Reading a minibinder interface on a Rap1a/Tai family immunity protein

The surface that the binder covers is largely helical, with glycines set among aromatic and aliphatic side chains and a few polar groups. It belongs to a Rap1a/Tai family immunity protein from Enterobacterales. All structures and binding outcomes here are computed predictions, and none is measured in an experiment.

Target sequence: MNMKRFLFFVGIFAFSFAVNAKSTNGNDLYDWSKSSDRMLNSRSGDDESFKSGLYMGYVTGAVDIMYVSGMICPPENATSGQMLDVVKLYLENHPERRADGASLIMNAALRSAFPCKK

Starting binder, 72 residues: SDEELKKEIEKVLEKIEEKIAELKKSKDPKDKELLKRVEKIGEPKRMKIGFNKAGNYKGALKFLQMFLEAIN

Helix 2 of the binder starts out against target D64, Y67 and V68, helix 3 runs along the target from F50 to D64, and helix 4 meets target Y58, G61, I65 and V68. Substitutions are always in the binder. Each variant is built on and compared with the baseline, the best design up to that point.

1. I41V shortens a helix 2 side chain that rests on target D64 and Y67. Given this substitution, the variant is expected to surpass the baseline in binding. V41 keeps both partners and adds target V68, although binder R46 loses its salt bridge to target D64. The smaller branched group may seat helix 2 better. I41V is carried forward.

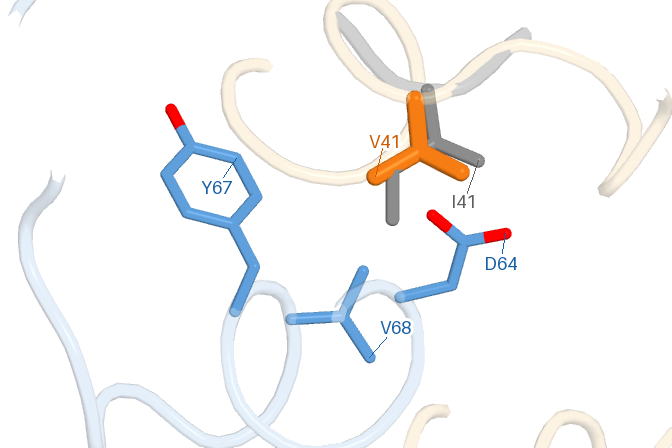
I41V beside target D64, Y67 and V68, with the old side chain gray, the new one orange and target residues blue. The close-ups each come from a single predicted structure, whose polar contacts are dashed; the text counts only contacts that most of the models share.

2. V41K replaces that valine, which lies against target D64, Y67 and V68, and K62D changes a helix 4 lysine that grazes target S16. Predicted affinity comes out far behind the baseline. No reliable pose emerges. A long, charged side chain may fit the valine's site poorly, but the substitutions cannot be separated.

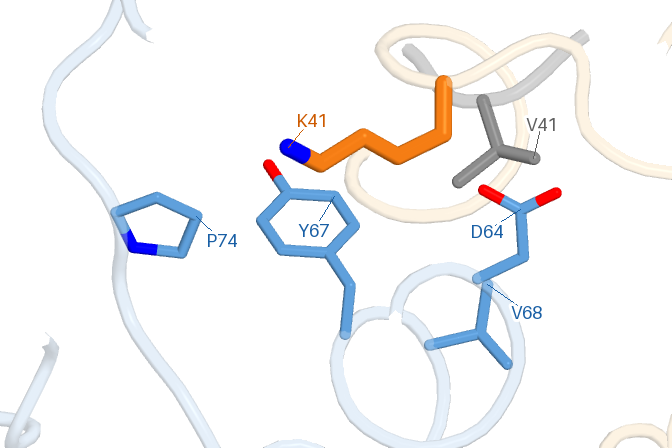
V41K laid onto the earlier design's pose, near target D64, Y67, V68 and P74.

3. Consider I49V, at a helix 3 residue that brushes target M56, with M66F, at a helix 4 residue lying on target F13 and I65. Predicted affinity is lowered relative to the baseline. V49 has no lasting contact, while F66 keeps target I65 but trades F13 for G11 and F15. The rigid ring may fit less well than flexible methionine, though I49V could contribute.

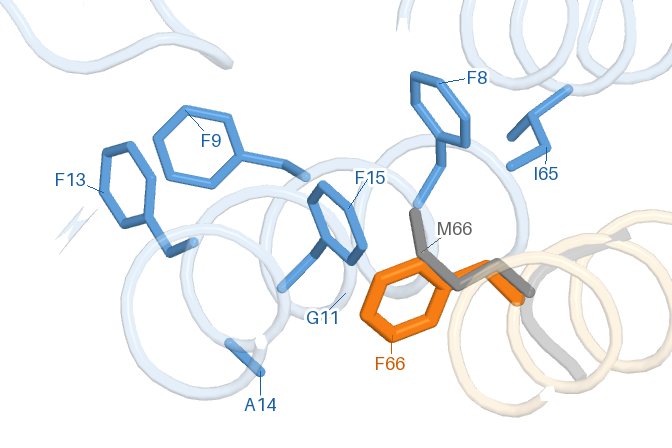
M66F among target F8, G11, F13, F15 and I65.

4. F63L and I71K alter two helix 4 residues, the first touching target Y58, G61 and I65, the second target V68. With both in place, binding is expected to decrease sharply from the baseline. The complex cannot be modelled with confidence. Removing a ring and putting charge beside a valine could each undermine nonpolar packing.

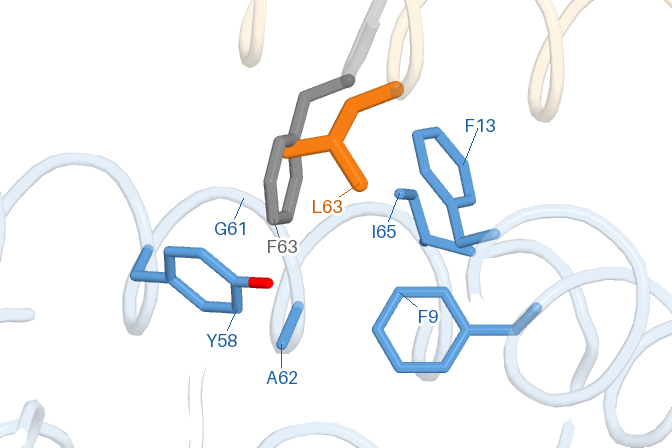
F63L laid onto the earlier design's pose, near target F13, Y58, G61 and I65.

5. F67Q exchanges a helix 4 ring that covers target D64, I65 and V68 for an amide. Predicted binding deteriorates greatly versus the baseline, and no dependable pose remains. As this substitution stands alone, it suggests that the patch needs a large nonpolar partner.

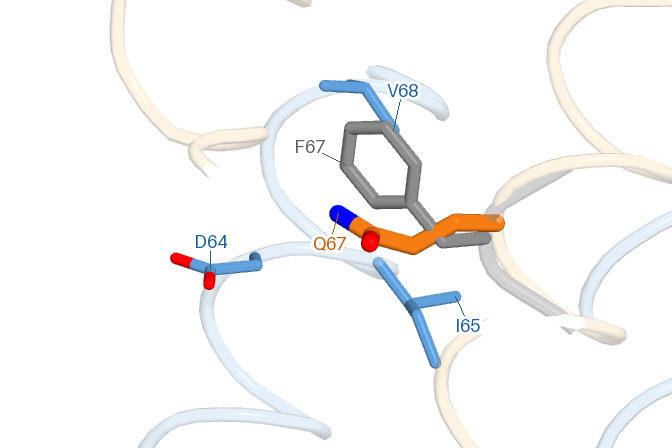
F67Q laid onto the earlier design's pose, beside target D64, I65 and V68.

6. I49E changes the isoleucine that skims target M56, and G59L adds a side chain in helix 4 where glycine has no regular contact. The modelled grip on the target is tighter than before. E49 still skims M56, L59 lightly touches target F17 and L54, and binder F63 and M66 both gain target F17. Leucine may steady the helix and extend its nonpolar face, although neither substitution is tested alone. Both enter the baseline.

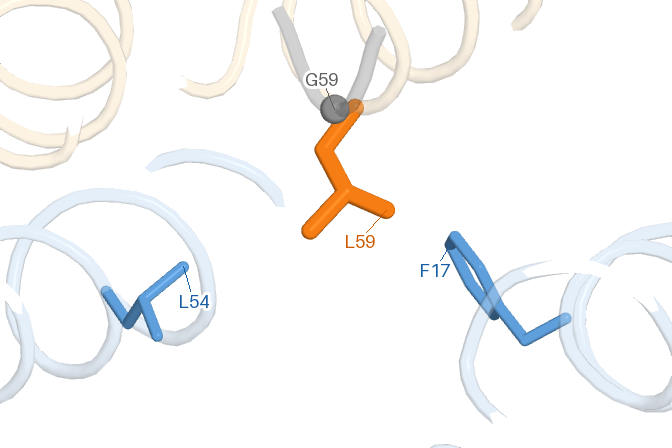
G59L next to target F17 and L54.

7. F63Y adds a hydroxyl to the ring lying among target F17, Y58, G61 and I65, while I71E puts an acid where isoleucine meets target V68. The variant is expected to fall far short of the baseline in binding. It has no trustworthy pose. Both substitutions bring polar atoms to nonpolar contacts, and either could be costly.

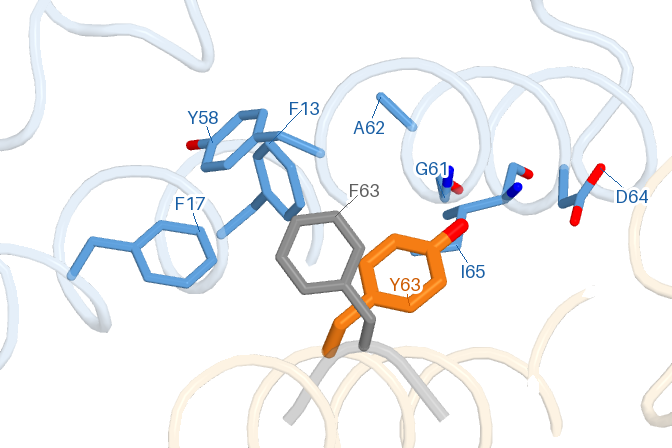
F63Y laid onto the earlier design's pose, near target F17, Y58, G61 and I65.

8. E49K reverses the charge of a residue that only grazes target M56. Its predicted affinity comes out behind the baseline. K49 makes no persistent contact; binder R46 leaves target S80 and regains the salt bridge to D64, and binder F63 loses target F17. Glutamate is preferred to lysine here, but the local contacts do not explain why.

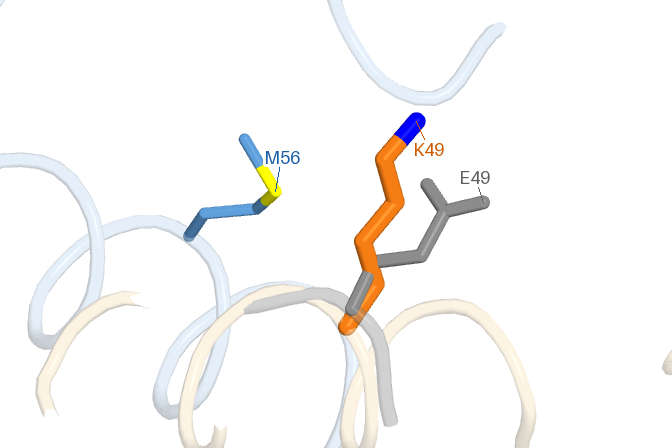
E49K near target M56.

9. Consider K40Y, F63V and N72A together. Binder K40 lies on target Y67 and hydrogen bonds to the backbone of E76, F63 sits among target F17, Y58, G61 and I65, and N72 brushes target R5. Predicted affinity drops far below the baseline, with no credible pose. Valine probably cannot fill the ring's space, but losing the lysine may also matter.

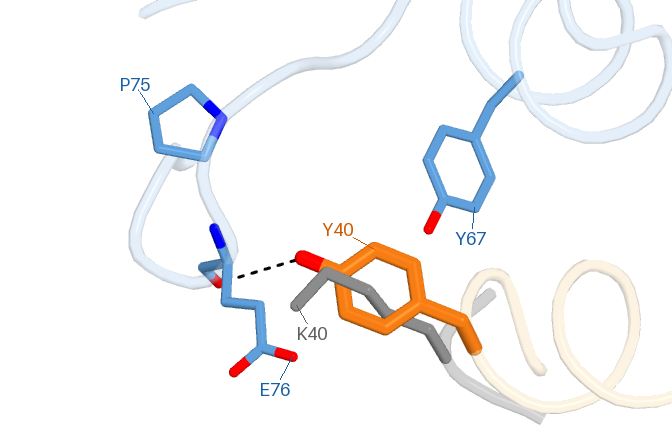
K40Y with target Y67, P75 and E76.

10. V41Y enlarges the residue against target D64 and Y67, and R46G removes a helix 3 side chain resting on target T60 and S80. Binding is expected to decrease greatly relative to the baseline. Y41 retains only Y67, and G46 offers just a backbone hydrogen bond to T60. Crowding at 41 and lost packing at 46 are both plausible causes.

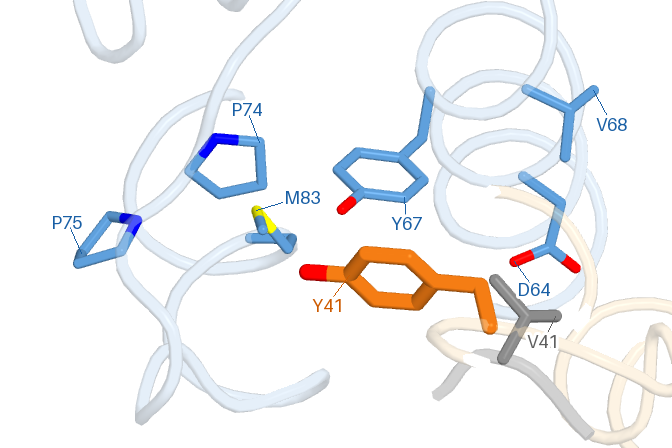
V41Y among target D64, Y67, V68, P74 and M83.

11. A54G removes a helix 3 methyl group nestled against target F50, G53 and L54. Predicted binding deteriorates steeply versus the baseline. G54 hardly reaches those residues, and binder F63 and M66 both lose target F17. In this sequence, the methyl may help hold the binder in position.

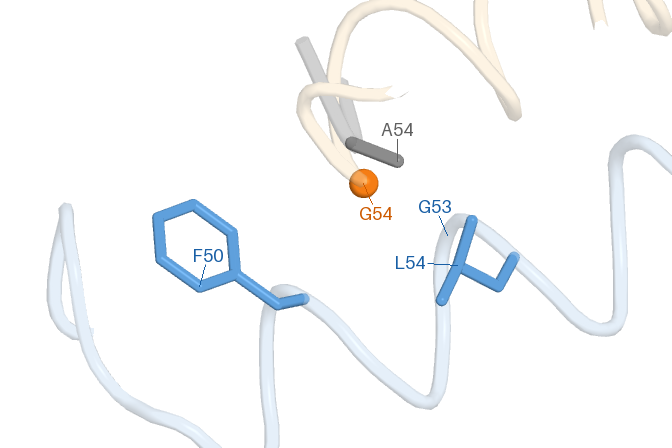
A54G facing target F50, G53 and L54.

12. F63L now appears alone, replacing the ring that touches target F17, Y58, G61 and I65. The predicted grip is much looser than before. L63 keeps F17 and Y58 but loses G61 and I65, and binder M66 also leaves target I65. Glycine exposes a flat patch of helix, which a ring probably covers better than a branched chain.

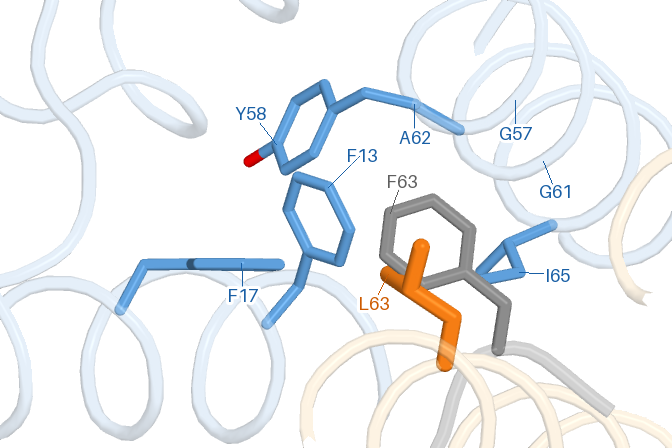
F63L among target F17, Y58, G61 and I65.

13. A54M lengthens the side chain facing target F50, G53 and L54, and E69I changes a helix 4 residue without a stable contact. The variant is expected to bind far less well than the baseline. M54 shifts to target G57, I69 grazes target F8, and binder R46 and M47 lose their packing and hydrogen bond, respectively, at target T60. Methionine may displace helix 3, though its effect is not isolated.

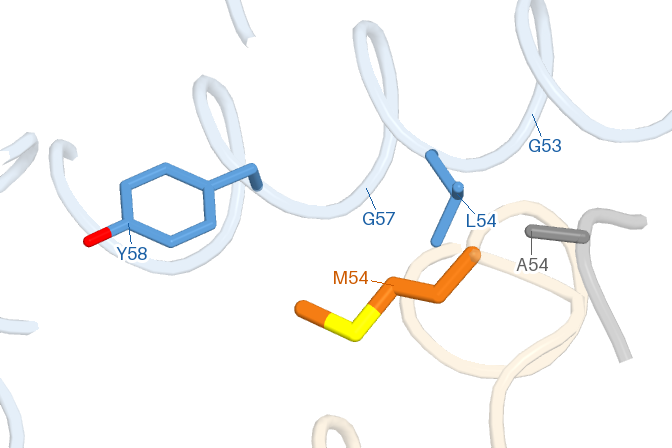
A54M, with the old binder laid onto the new pose, near target G53, L54, G57 and Y58.

14. K53S shortens a helix 3 residue lying on target S49 and G53, and F63L again replaces the ring beside target Y58 and G61. Predicted affinity comes out well behind the baseline. S53 scarcely reaches target G53, and L63 only brushes target G57, Y58 and I65. F63L is costly alone, so this says little about serine.

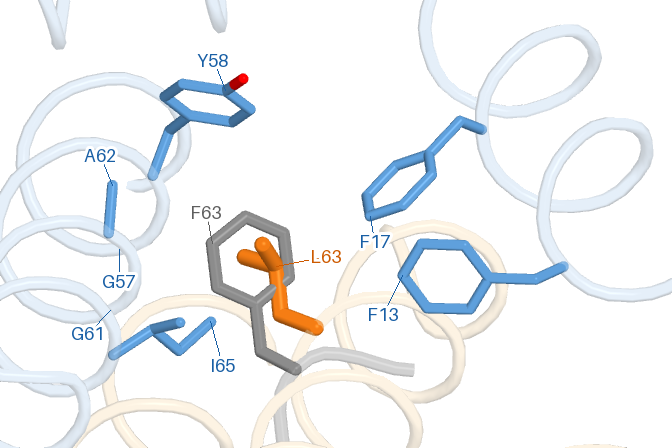
F63L with target F17, G57, Y58, G61 and I65.

15. Consider M47L, at a helix 3 residue that covers target G61 and makes a backbone hydrogen bond to target T60. Predicted affinity is greatly lowered from the baseline. L47 keeps G61, but the hydrogen bond disappears and binder R46 comes off target T60 and S80. Leucine's branch may stop the two backbones from approaching as closely.

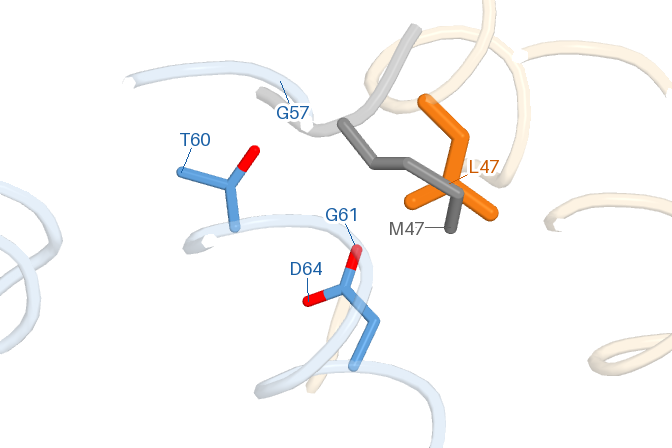
M47L beside target G57, T60, G61 and D64.

16. R37Y, F51M and F67Y span three helices. Binder R37 rests on target Y67 and V68 and hydrogen bonds to the Y67 backbone, F51 covers target G57 and Y58, and F67 covers target D64, I65 and V68. Binding is expected to decrease markedly from the baseline. No convincing pose is found, and the loss cannot be assigned to one substitution.

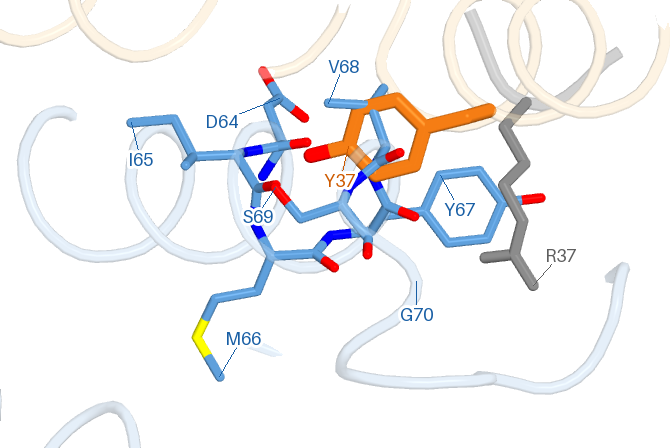
R37Y laid onto the earlier design's pose, near target D64, Y67, V68 and S69.

17. A54N puts an amide where the methyl meets target F50, G53 and L54. Predicted binding deteriorates heavily versus the baseline. N54 touches F50 and hydrogen bonds to its backbone, but loses G53 and L54, and binder M47 loses its bond to target T60. The site seems too cramped for asparagine, and the new bond does not compensate.

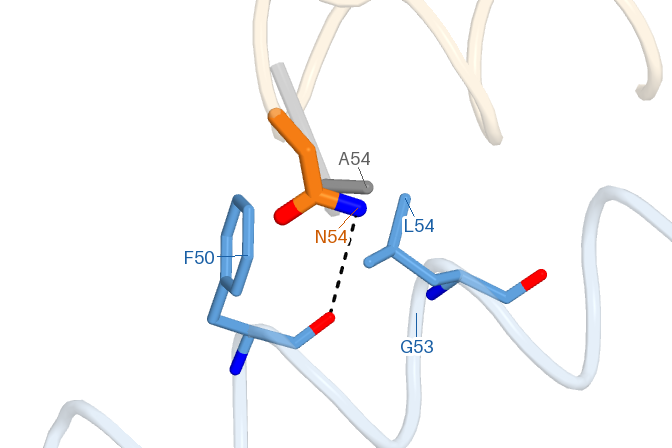
A54N against target F50, G53 and L54.

18. E8K and E17K reverse two helix 1 charges that have no regular target contact, while A54G again removes the methyl beside target F50, G53 and L54. The modelled grip is tighter than before. The lysines remain off the interface, and G54 touches its neighbours only lightly. Since A54G alone is harmful, one or both lysines presumably change the balance, perhaps through overall charge; the contacts do not explain it. All three are kept.

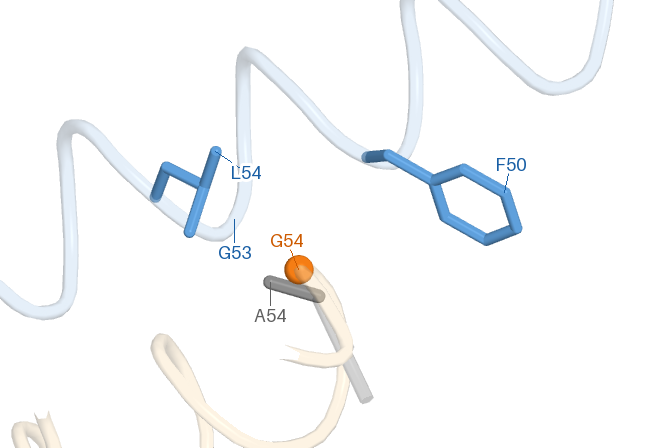
A54G alongside target F50, G53 and L54.

Variant 18 is the best design overall, carrying E8K, E17K, I41V, I49E, A54G and G59L. Its interface is modelled with confidence, and it is predicted to bind far better than the starting design.

Final binder: SDEELKKKIEKVLEKIKEKIAELKKSKDPKDKELLKRVEKVGEPKRMKEGFNKGGNYKLALKFLQMFLEAIN

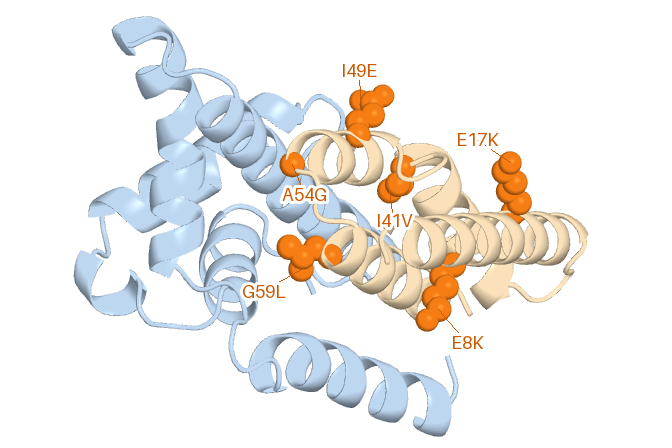
The whole final complex, with the target pale blue, the binder pale orange and side chains that differ from the start as orange spheres.

The predictions favor a nonpolar helix 4 face, with phenylalanine at binder 63 over target F17, Y58, G61 and I65, and at 67 over target D64, I65 and V68. Leucine at 63 and glutamine at 67 each cost much of the predicted binding. Binder L59, M66 and I71 extend this face and F51 adjoins it, though their individual roles are untested.

Along the target's glycine-rich stretch, the predictions favor a close fit: unbranched methionine at binder 47 and a very small residue at 54. Alanine serves there, whereas glycine succeeds only alongside the helix 1 lysines. Compact valine suits position 41, and glutamate beats lysine at 49. Around this core, binder R37, K40 and R46 hydrogen bond to target V68, E76 and S80, respectively.

The predictions argue against bulk at 41 or 54 and polar groups on the nonpolar face of helix 4. They also warn against trading packing for a single polar bond, since the salt bridge from binder R46 to target D64 returns in several variants predicted to be weaker and is absent from the best.